# Side-chain recognition between an antibody Fv and an XRE family regulator

The target is a bacterial XRE family transcriptional regulator: MTAAAAAPASQAEEFNPDPGALLDAVTKHLNLKNDAALARALEFAPPVISKIRHSKLPVGAMALIRMHEVSGIEIKDLRALMGDRRKHFRGQASE

The starting Fv, with heavy and light chains each numbered sequentially: VH: EVQLLESGGGLVQPGGSLRLSCAASGFSISRYLLSWVRQAPGKGLELVSDIRGRALGYATYYSDSVKDRFTISRDDSKNTLYLQMNSLRAEDTAVYYCTVTKSIRKQYWGQGTLVTVSS VL: DIQLTQSPSSLSASVGDRVTITCRASQSVISAGINLLHWYQQKPGKAPKLLIYRASSLQSGVPSRFSGSGSGTDFTLTISSLQPEDFATYYCQHTPYLGSTFGGGTKVEIK

The two are predicted to dock like this:
Amino acid sequence: MTAAAAAPASQAEEFNPDPGALLDAVTKHLNLKNDAALARALEFAPPVISKIRHSKLPVGAMALIRMHEVSGIEIKDLRALMGDRRKHFRGQASE
Amino acid sequence: EVQLLESGGGLVQPGGSLRLSCAASGFSISRYLLSWVRQAPGKGLELVSDIRGRALGYATYYSDSVKDRFTISRDDSKNTLYLQMNSLRAEDTAVYYCTVTKSIRKQYWGQGTLVTVSS
Amino acid sequence: DIQLTQSPSSLSASVGDRVTITCRASQSVISAGINLLHWYQQKPGKAPKLLIYRASSLQSGVPSRFSGSGSGTDFTLTISSLQPEDFATYYCQHTPYLGSTFGGGTKVEIK
Repeated sequence: MTAAAAAPASQAEEFNPDPGALLDAVTKHLNLKNDAALARALEFAPPVISKIRHSKLPVGAMALIRMHEVSGIEIKDLRALMGDRRKHFRGQASE
Repeated sequence: EVQLLESGGGLVQPGGSLRLSCAASGFSISRYLLSWVRQAPGKGLELVSDIRGRALGYATYYSDSVKDRFTISRDDSKNTLYLQMNSLRAEDTAVYYCTVTKSIRKQYWGQGTLVTVSS
Repeated sequence: DIQLTQSPSSLSASVGDRVTITCRASQSVISAGINLLHWYQQKPGKAPKLLIYRASSLQSGVPSRFSGSGSGTDFTLTISSLQPEDFATYYCQHTPYLGSTFGGGTKVEIK
């Protein structure tokens, strides 16, 4: 019963990507004005980007695919923009 | 499988007009950046105009050399890109290429259509 | 409004030579941490073909003798050992959200 709360902050930073950094980078790349414009470009309902920004929804595979299709940015680069540096599609691993 | 076919080129006098068309086949163009790129005889490539897809509000760009004289448009239901060229000048003489950009690594180019502006 | 200046405008070279072509942008071409600068090869009567994307990434099917380098405003295309099929015109291109621009081109001719 010693599952340590002692490491959650550093592990949370490594495994809780920065969705705001991703959204801001894609918005700037597409010359869009705000989250509502990004939602329209990605064909999401208006509040979806705000929910992703505030971690109420994850940056899921569909969001990454749509960002890739609209922006031309590779999925691996999109994941790097939010701090996700996993090299394999499945599983969790760090070098 | 993917083909882009430009048409509508020809000989026209200065001050005249032409309308170029680019018919796409093999996939839907509706999401993608469409462009007209021209190349004057013996010269380099020049972007004429871009148009984004519906999800980006059909945002457009015109090079300064054609602004206010040329109009890009698209009809996604006909899978076709257009360029209306008005007030043509001798310096508009070029081969005009249609392009579709799905991503930088997935671009398609037509074979080009020649526009000659000469008295 | 970004200008791309290529140098040289033309060059003569022999098979086996190392060829270097430069492209200078009037402003940084970085967006979202990515250099939006690409290299194309064009042969007479043909549409351009992509060689290098995002400054340094080799397109699928392009021989490894082609390489790209640089960042921000200064970029280089290198052909490490020129082959007969490499005699062509080379263009750099910047691809912002709208309004891509091309360099003036570099014609590589047989000596």

All structures and outcomes here are computed by a prediction model, and real binding may differ.

## Heavy L56M / light Y97W

The first candidate puts methionine in place of Leu56 in heavy CDR-H2 and tryptophan in place of Tyr97 in light CDR-L3. Neither original residue has an assignable partner, because the starting design cannot be placed reliably on the target.

The predicted result is a regression from the start. The pose remains uncertain, so contacts cannot explain the loss, and the start remains the working design.

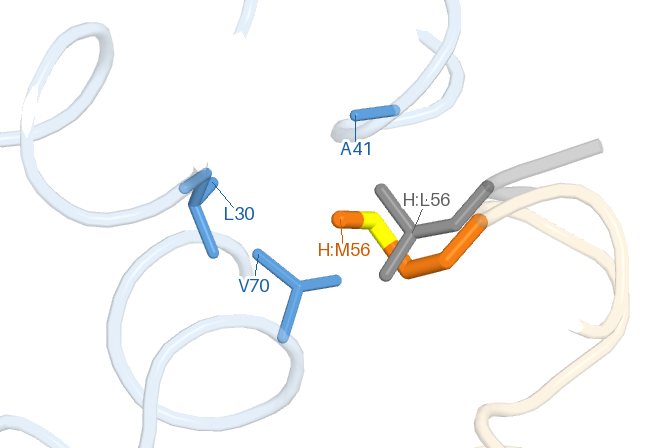
Heavy L56M with target Leu30, Ala41 and Val70, showing the old side chain in gray, the new one in orange and target residues in blue. Each close-up shows one of several predicted models, with close polar atoms joined by dashes; only those that persist from model to model count as bonds in the text.

## Light A32Q/I34R

Ala32 and Ile34 of light CDR-L1, both without known partners, become glutamine and arginine.

When these replacements enter the working design, predicted binding weakens. Two nonpolar side chains have become longer and polar, but no dependable pose shows what they meet. The pair is dropped.

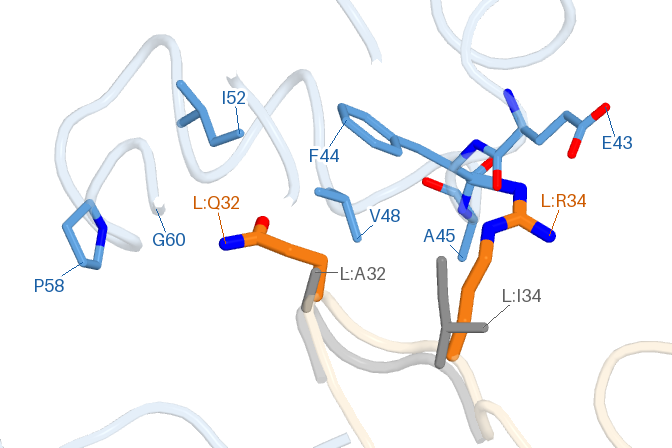
Light A32Q/I34R, with the old binder laid onto the new pose, near target Glu43, Phe44, Ala45, Val48, Ile52, Pro58 and Gly60.

## Light Y97R

Light Tyr97, whose surroundings are still undefined, gives up its aromatic ring for the positive side chain of arginine.

Following this replacement, the target is expected to be bound less well. The loss belongs to this position alone, although the unresolved pose leaves its cause open. Tyrosine stays.

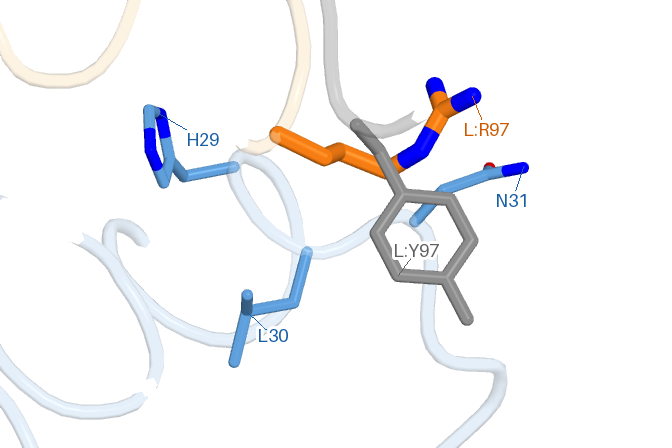
Light Y97R with target His29, Leu30 and Asn31.

## Light I34E/R54L

This candidate places a negative charge at light Ile34 and removes a positive one at Arg54 in light CDR-L2. Neither has established contacts.

The prediction is another step back from the working design. With the complex still poorly defined, neither replacement can be singled out, and both are discarded.

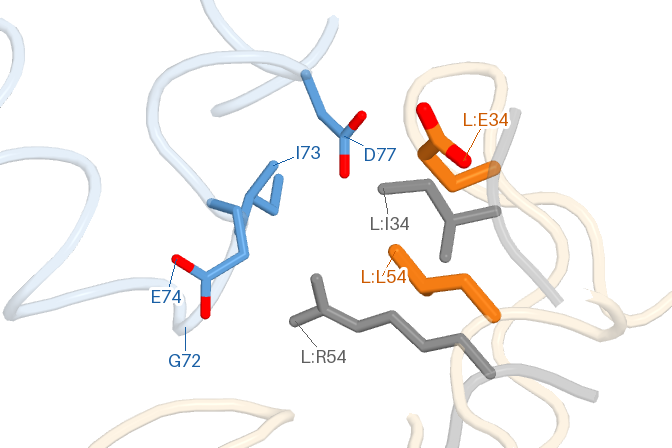
Light I34E/R54L with target Gly72, Ile73, Glu74 and Asp77.

## Heavy A55V

Ala55 in heavy CDR-H2, so far without an identifiable partner, gains two methyl groups as valine.

With this replacement, modelled binding improves and a credible pose emerges. Val55 rests against target Ala41, Glu43 and Val70. A compact, branched hydrocarbon suits the nonpolar side chains of Ala41 and Val70 and can also lie along the carbon stem of a glutamate. It probably fills space that alanine leaves open. The candidate becomes the working design.

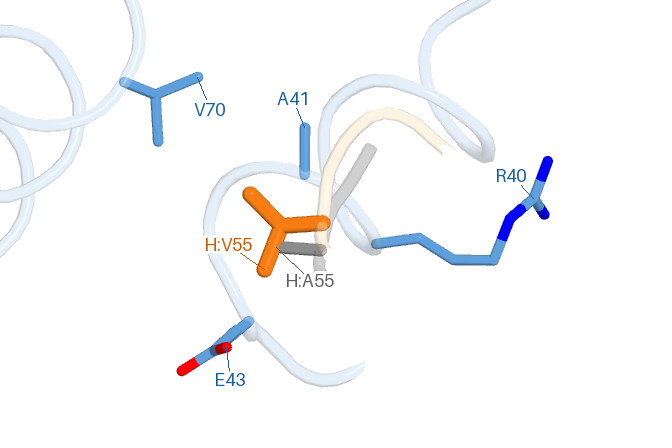
Heavy A55V with target Arg40, Ala41, Glu43 and Val70.

## Light G33R/Y97Q

Gly33 in light CDR-L1, which has no persistent contact, becomes arginine. Light Tyr97, now seen lying against target Leu30 and Asn31, becomes glutamine.

After these replacements, the target is predicted to be bound better. Light Arg33 reaches target Leu81, while light Gln97 hydrogen-bonds to His29 and nestles against His29 and Leu30. Elsewhere, heavy Arg52 gains a hydrogen bond to the Leu30 backbone, and light Ala32 meets His29.

Arginine's long carbon chain offers packing surface that glycine lacks, and glutamine's neutral amide can donate or accept a hydrogen bond with histidine. Either may account for the gain, and both are carried forward.

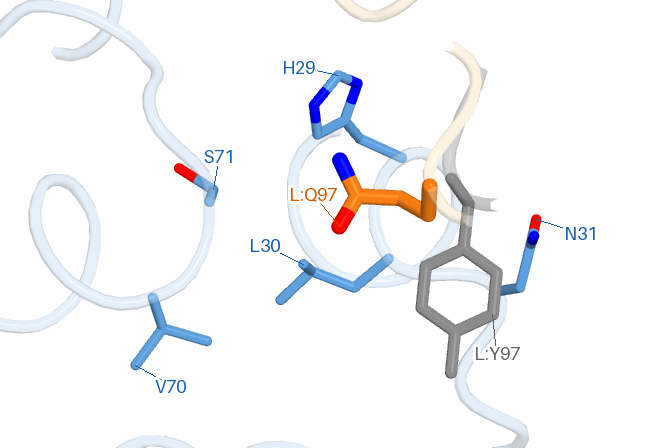
Light Y97Q with target His29, Leu30, Asn31, Val70 and Ser71.

## Light I34R/R54F

Light Ile34, which lies against target Ile73 and Asp77, becomes arginine. Light Arg54, which forms a salt bridge with Asp77 but sits near the similarly charged Lys76, becomes phenylalanine.

The computed outcome is a regression from the working design. Light Arg34 and Arg33 both pair with target Asp77, and Phe54 touches Glu74. However, position 34 loses Ile73, which light Ala32 now contacts, and the hydrogen bonds from light Gln97 to His29 and heavy Arg52 to Leu30 disappear. The new salt bridges may come at the cost of a poorer fit elsewhere. Neither replacement is kept.

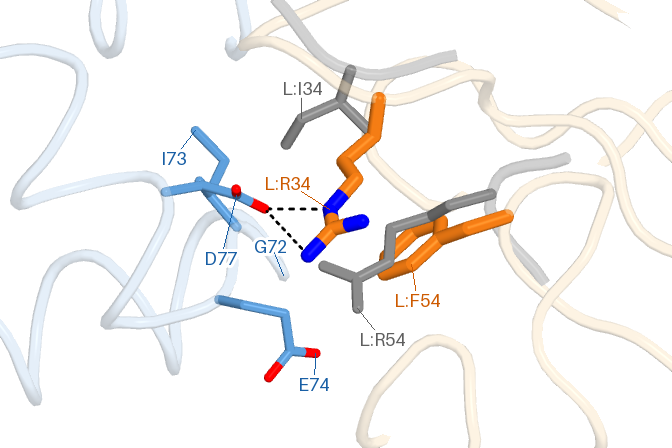
Light I34R/R54F with target Gly72, Ile73, Glu74 and Asp77.

## Heavy R52N

Arg52 in heavy CDR-H2, hydrogen-bonded to the backbone of target Leu30, is shortened to asparagine.

When this replacement is introduced, predicted binding is essentially unchanged. Asn52 makes no lasting contact, and the light chain rearranges its interactions. Gln97 loses its hydrogen bond to target His29, and light Arg54 leaves Lys76 and Asp77 for the Gly72 backbone. Ala32 and Arg33 pick up target Ile73 and Ala80, respectively. These gains and losses may offset each other. The working design keeps arginine.

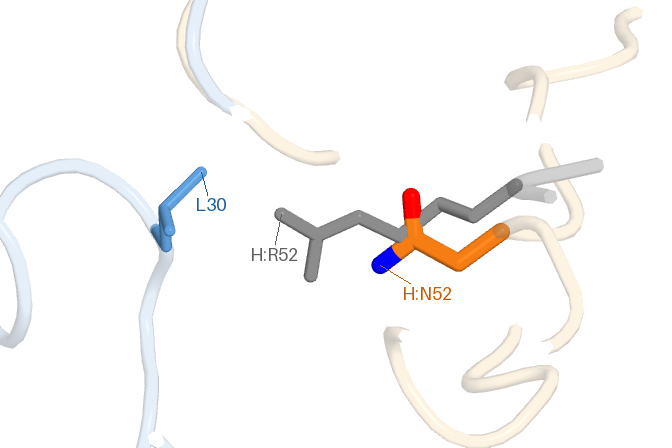
Heavy R52N with target Leu30.

## Heavy R54L

Heavy Arg54, in CDR-H2, only grazes target Glu43. This candidate replaces it with leucine.

The target is then expected to be bound about as well as before. Leu54 finds no steady partner, and giving up so marginal a contact apparently costs little. The replacement is not adopted.

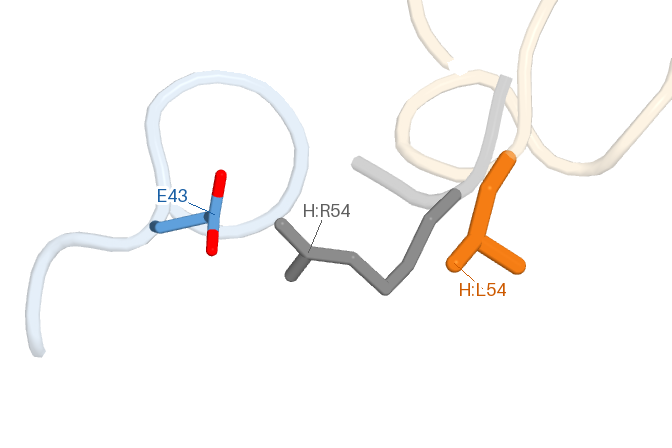
Heavy R54L with target Glu43.

## Heavy R52V

Heavy Arg52, with its hydrogen bond to the target's Leu30 backbone, now becomes valine.

This candidate is predicted to fall behind the working design. Val52 has no regular contact with the target, and light Gln97 loses both its hydrogen bond and its packing with His29. Asparagine also forfeits the Leu30 bond, yet is tolerated, so that bond alone cannot explain the decline. The position may prefer a polar side chain, or valine's branching may disturb the loop. Arginine stays.

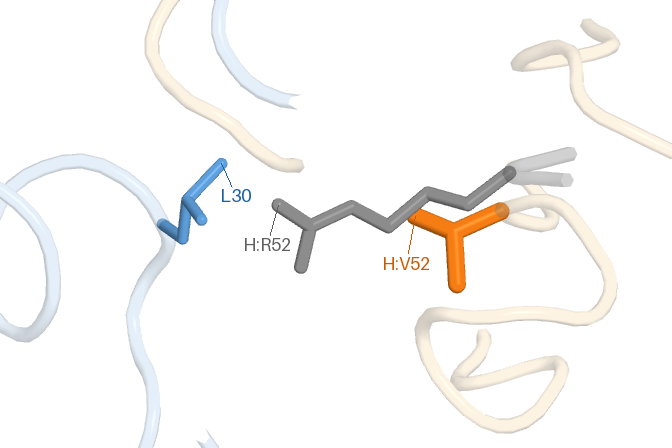
Heavy R52V with target Leu30.

## Heavy V55I / light R54D

Heavy Val55, here touching target Ala41 and Glu43, grows by one carbon to isoleucine. Light Arg54, paired with Asp77 and close to Lys76, reverses its charge as aspartate.

When both enter the working design, modelled binding weakens sharply. Ile55 keeps the same partners as valine, whereas Asp54 puts a negative charge beside target Asp77. Repulsion between the carboxylates is the likelier cause, although crowding by isoleucine cannot be excluded. The candidate is set aside.

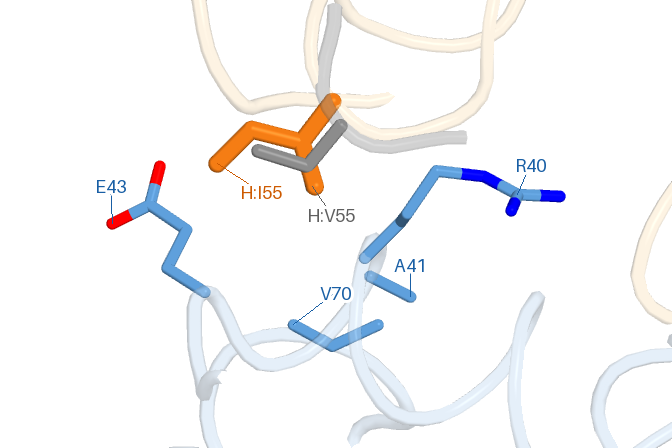
Heavy V55I with target Arg40, Ala41, Glu43 and Val70.

## Light R54S

Light Arg54, attracted by target Asp77 and opposed by Lys76, is replaced on its own by serine.

Following this replacement, the target is predicted to be bound better. Ser54 makes no sustained contact, so the salt bridge and the repulsion vanish together. An exposed salt bridge often gains little once the costs of shedding water and immobilizing a long side chain are paid, especially beside a like charge.

A small, neutral residue plausibly avoids those costs. Leucine, phenylalanine and aspartate appear here only in paired replacements, so their poorer outcomes fit this reading without proving it. Ser54 joins the working design.

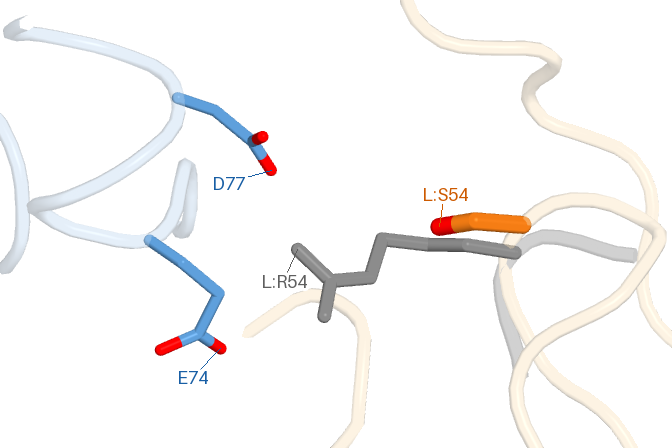
Light R54S with target Glu74 and Asp77.

## Heavy G53S

Gly53 in heavy CDR-H2, which has no stable partner on the target, becomes serine.

The prediction shows no real change from the working design. Ser53 also stays clear of the target, and a new salt bridge between heavy Arg31 and target Glu69 brings no evident benefit. Glycine is retained.

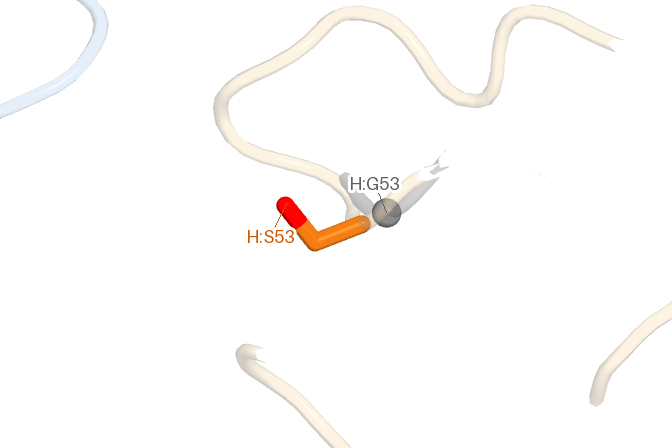
Heavy G53S, with no target residue close enough to be drawn.

## Heavy R31K

Arg31 in heavy CDR-H1 forms a salt bridge with target Glu43 while lying near the positive Arg66. This candidate substitutes lysine.

With lysine in place, expected binding is much the same. Lys31 pairs with target Glu69 instead, suggesting that either positive side chain can find a comparable acidic partner here. The working design keeps Arg31.

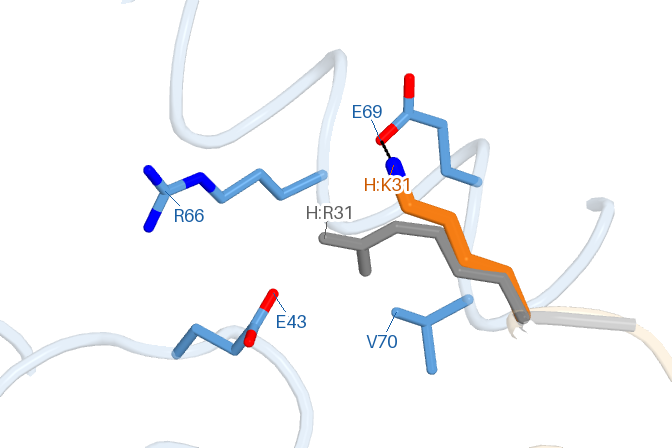
Heavy R31K with target Glu43, Arg66, Glu69 and Val70.

## Heavy R54S/I104F

Heavy Arg54, which in the current working design forms a salt bridge with target Glu43, becomes serine. Ile104 in heavy CDR-H3 becomes phenylalanine. The isoleucine packs against target Gly72 and Ile73 and shares a main-chain hydrogen bond with Gly72.

After these replacements, the target is predicted to be bound less well. Position 54 loses its salt bridge, Phe104 preserves the isoleucine's contacts, and heavy Ser103 gains a hydrogen bond to target Glu74. The lost charge pair may matter, although leucine was tolerated there when the contact was marginal. Alternatively, the rigid ring may fit less comfortably. Both replacements are dropped.

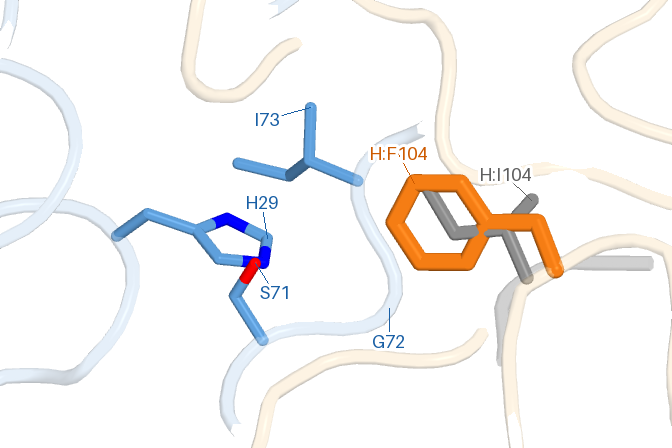
Heavy I104F with target His29, Ser71, Gly72 and Ile73.

## Light T95L

Thr95 in light CDR-L3, which does not consistently touch the target, becomes leucine.

The computed result is level with the working design. Leu95 likewise finds no partner, so its added hydrophobic surface presumably goes unused. Threonine stays.

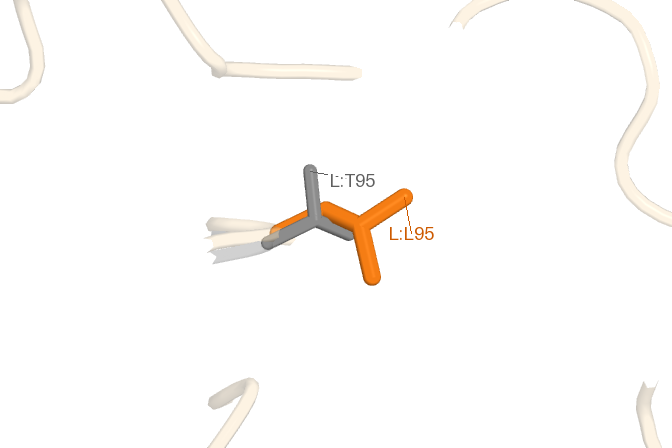
Light T95L, with no target residue near enough to be shown.

## Light Q97K

Light Gln97, which hydrogen-bonds to target His29 and packs against His29 and Leu30, becomes lysine.

When this replacement is made, predicted binding is greatly weakened. Lys97 lies against Leu30 and Asn31, as tyrosine did, and loses His29. New links from heavy Arg31 to target Glu69 and heavy Ser103 to Glu74 do not compensate.

Lysine's charged amine cannot accept a hydrogen bond and has no acidic partner among these contacts. Together with the earlier arginine result, this suggests that positive charge is unwelcome here. Glutamine is retained.

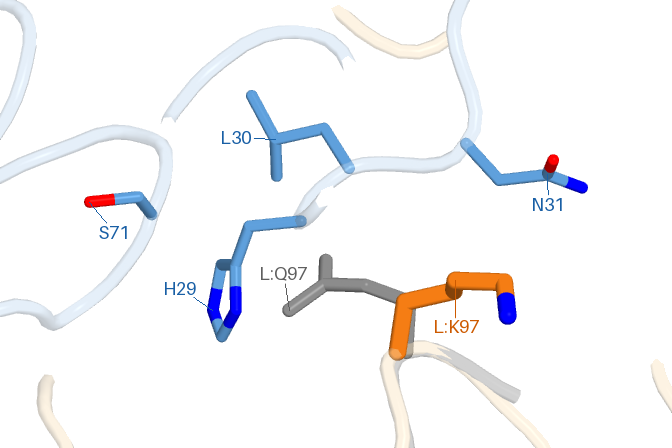
Light Q97K with target His29, Leu30, Asn31 and Ser71.

## The resulting design

The best design combines heavy A55V with light G33R/R54S/Y97Q. It is predicted to bind far better than the start, with moderate confidence in the modelled interface.

Its sequences are: VH: EVQLLESGGGLVQPGGSLRLSCAASGFSISRYLLSWVRQAPGKGLELVSDIRGRVLGYATYYSDSVKDRFTISRDDSKNTLYLQMNSLRAEDTAVYYCTVTKSIRKQYWGQGTLVTVSS VL: DIQLTQSPSSLSASVGDRVTITCRASQSVISARINLLHWYQQKPGKAPKLLIYSASSLQSGVPSRFSGSGSGTDFTLTISSLQPEDFATYYCQHTPQLGSTFGGGTKVEIK

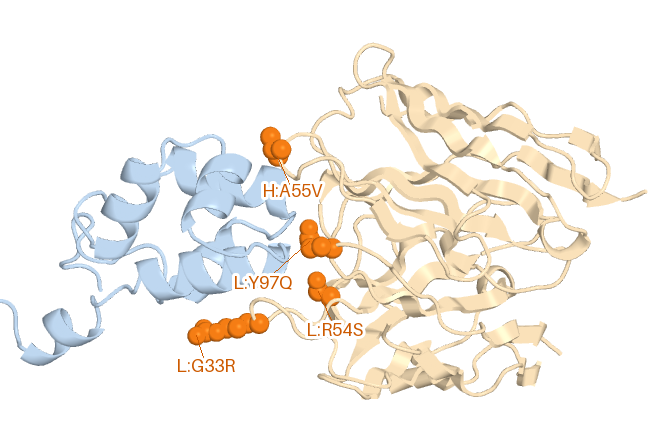
The final complex, with the target in pale blue, the binder in pale orange and side chains that differ from the start as orange spheres.

## What the target asks of a binder

The predictions favor compact hydrophobic residues in CDR-H2, with heavy Val55 against target Ala41, Glu43 and Val70, and heavy Leu56 against Leu32 and Val70. At target His29 they favor a neutral hydrogen-bonding partner, light Gln97, supported by light Ser31, Ala32 and Leu36. Heavy position 52, near the Leu30 backbone, appears to suit a polar side chain.

The target's Gly72–Glu74 loop is held by CDR-H3, through packing and a backbone hydrogen bond from heavy Ile104 and a salt bridge from heavy Arg105 to Glu74. Light Ile34 covers target Ile73 and Asp77, while light Arg33 packs on Leu81 and hydrogen-bonds to the Ala80 backbone. Heavy Arg31 and Arg54 pair with target Glu43, although lysine serves as well at position 31.

Beside the mixed charges of target Lys76 and Asp77, the predictions favor a small, neutral residue at light 54. They argue against positive charge at light 97 and valine at heavy 52. Less firmly, because the evidence comes from paired replacements, they also disfavor an acid at light 54 and a charged residue at light 34.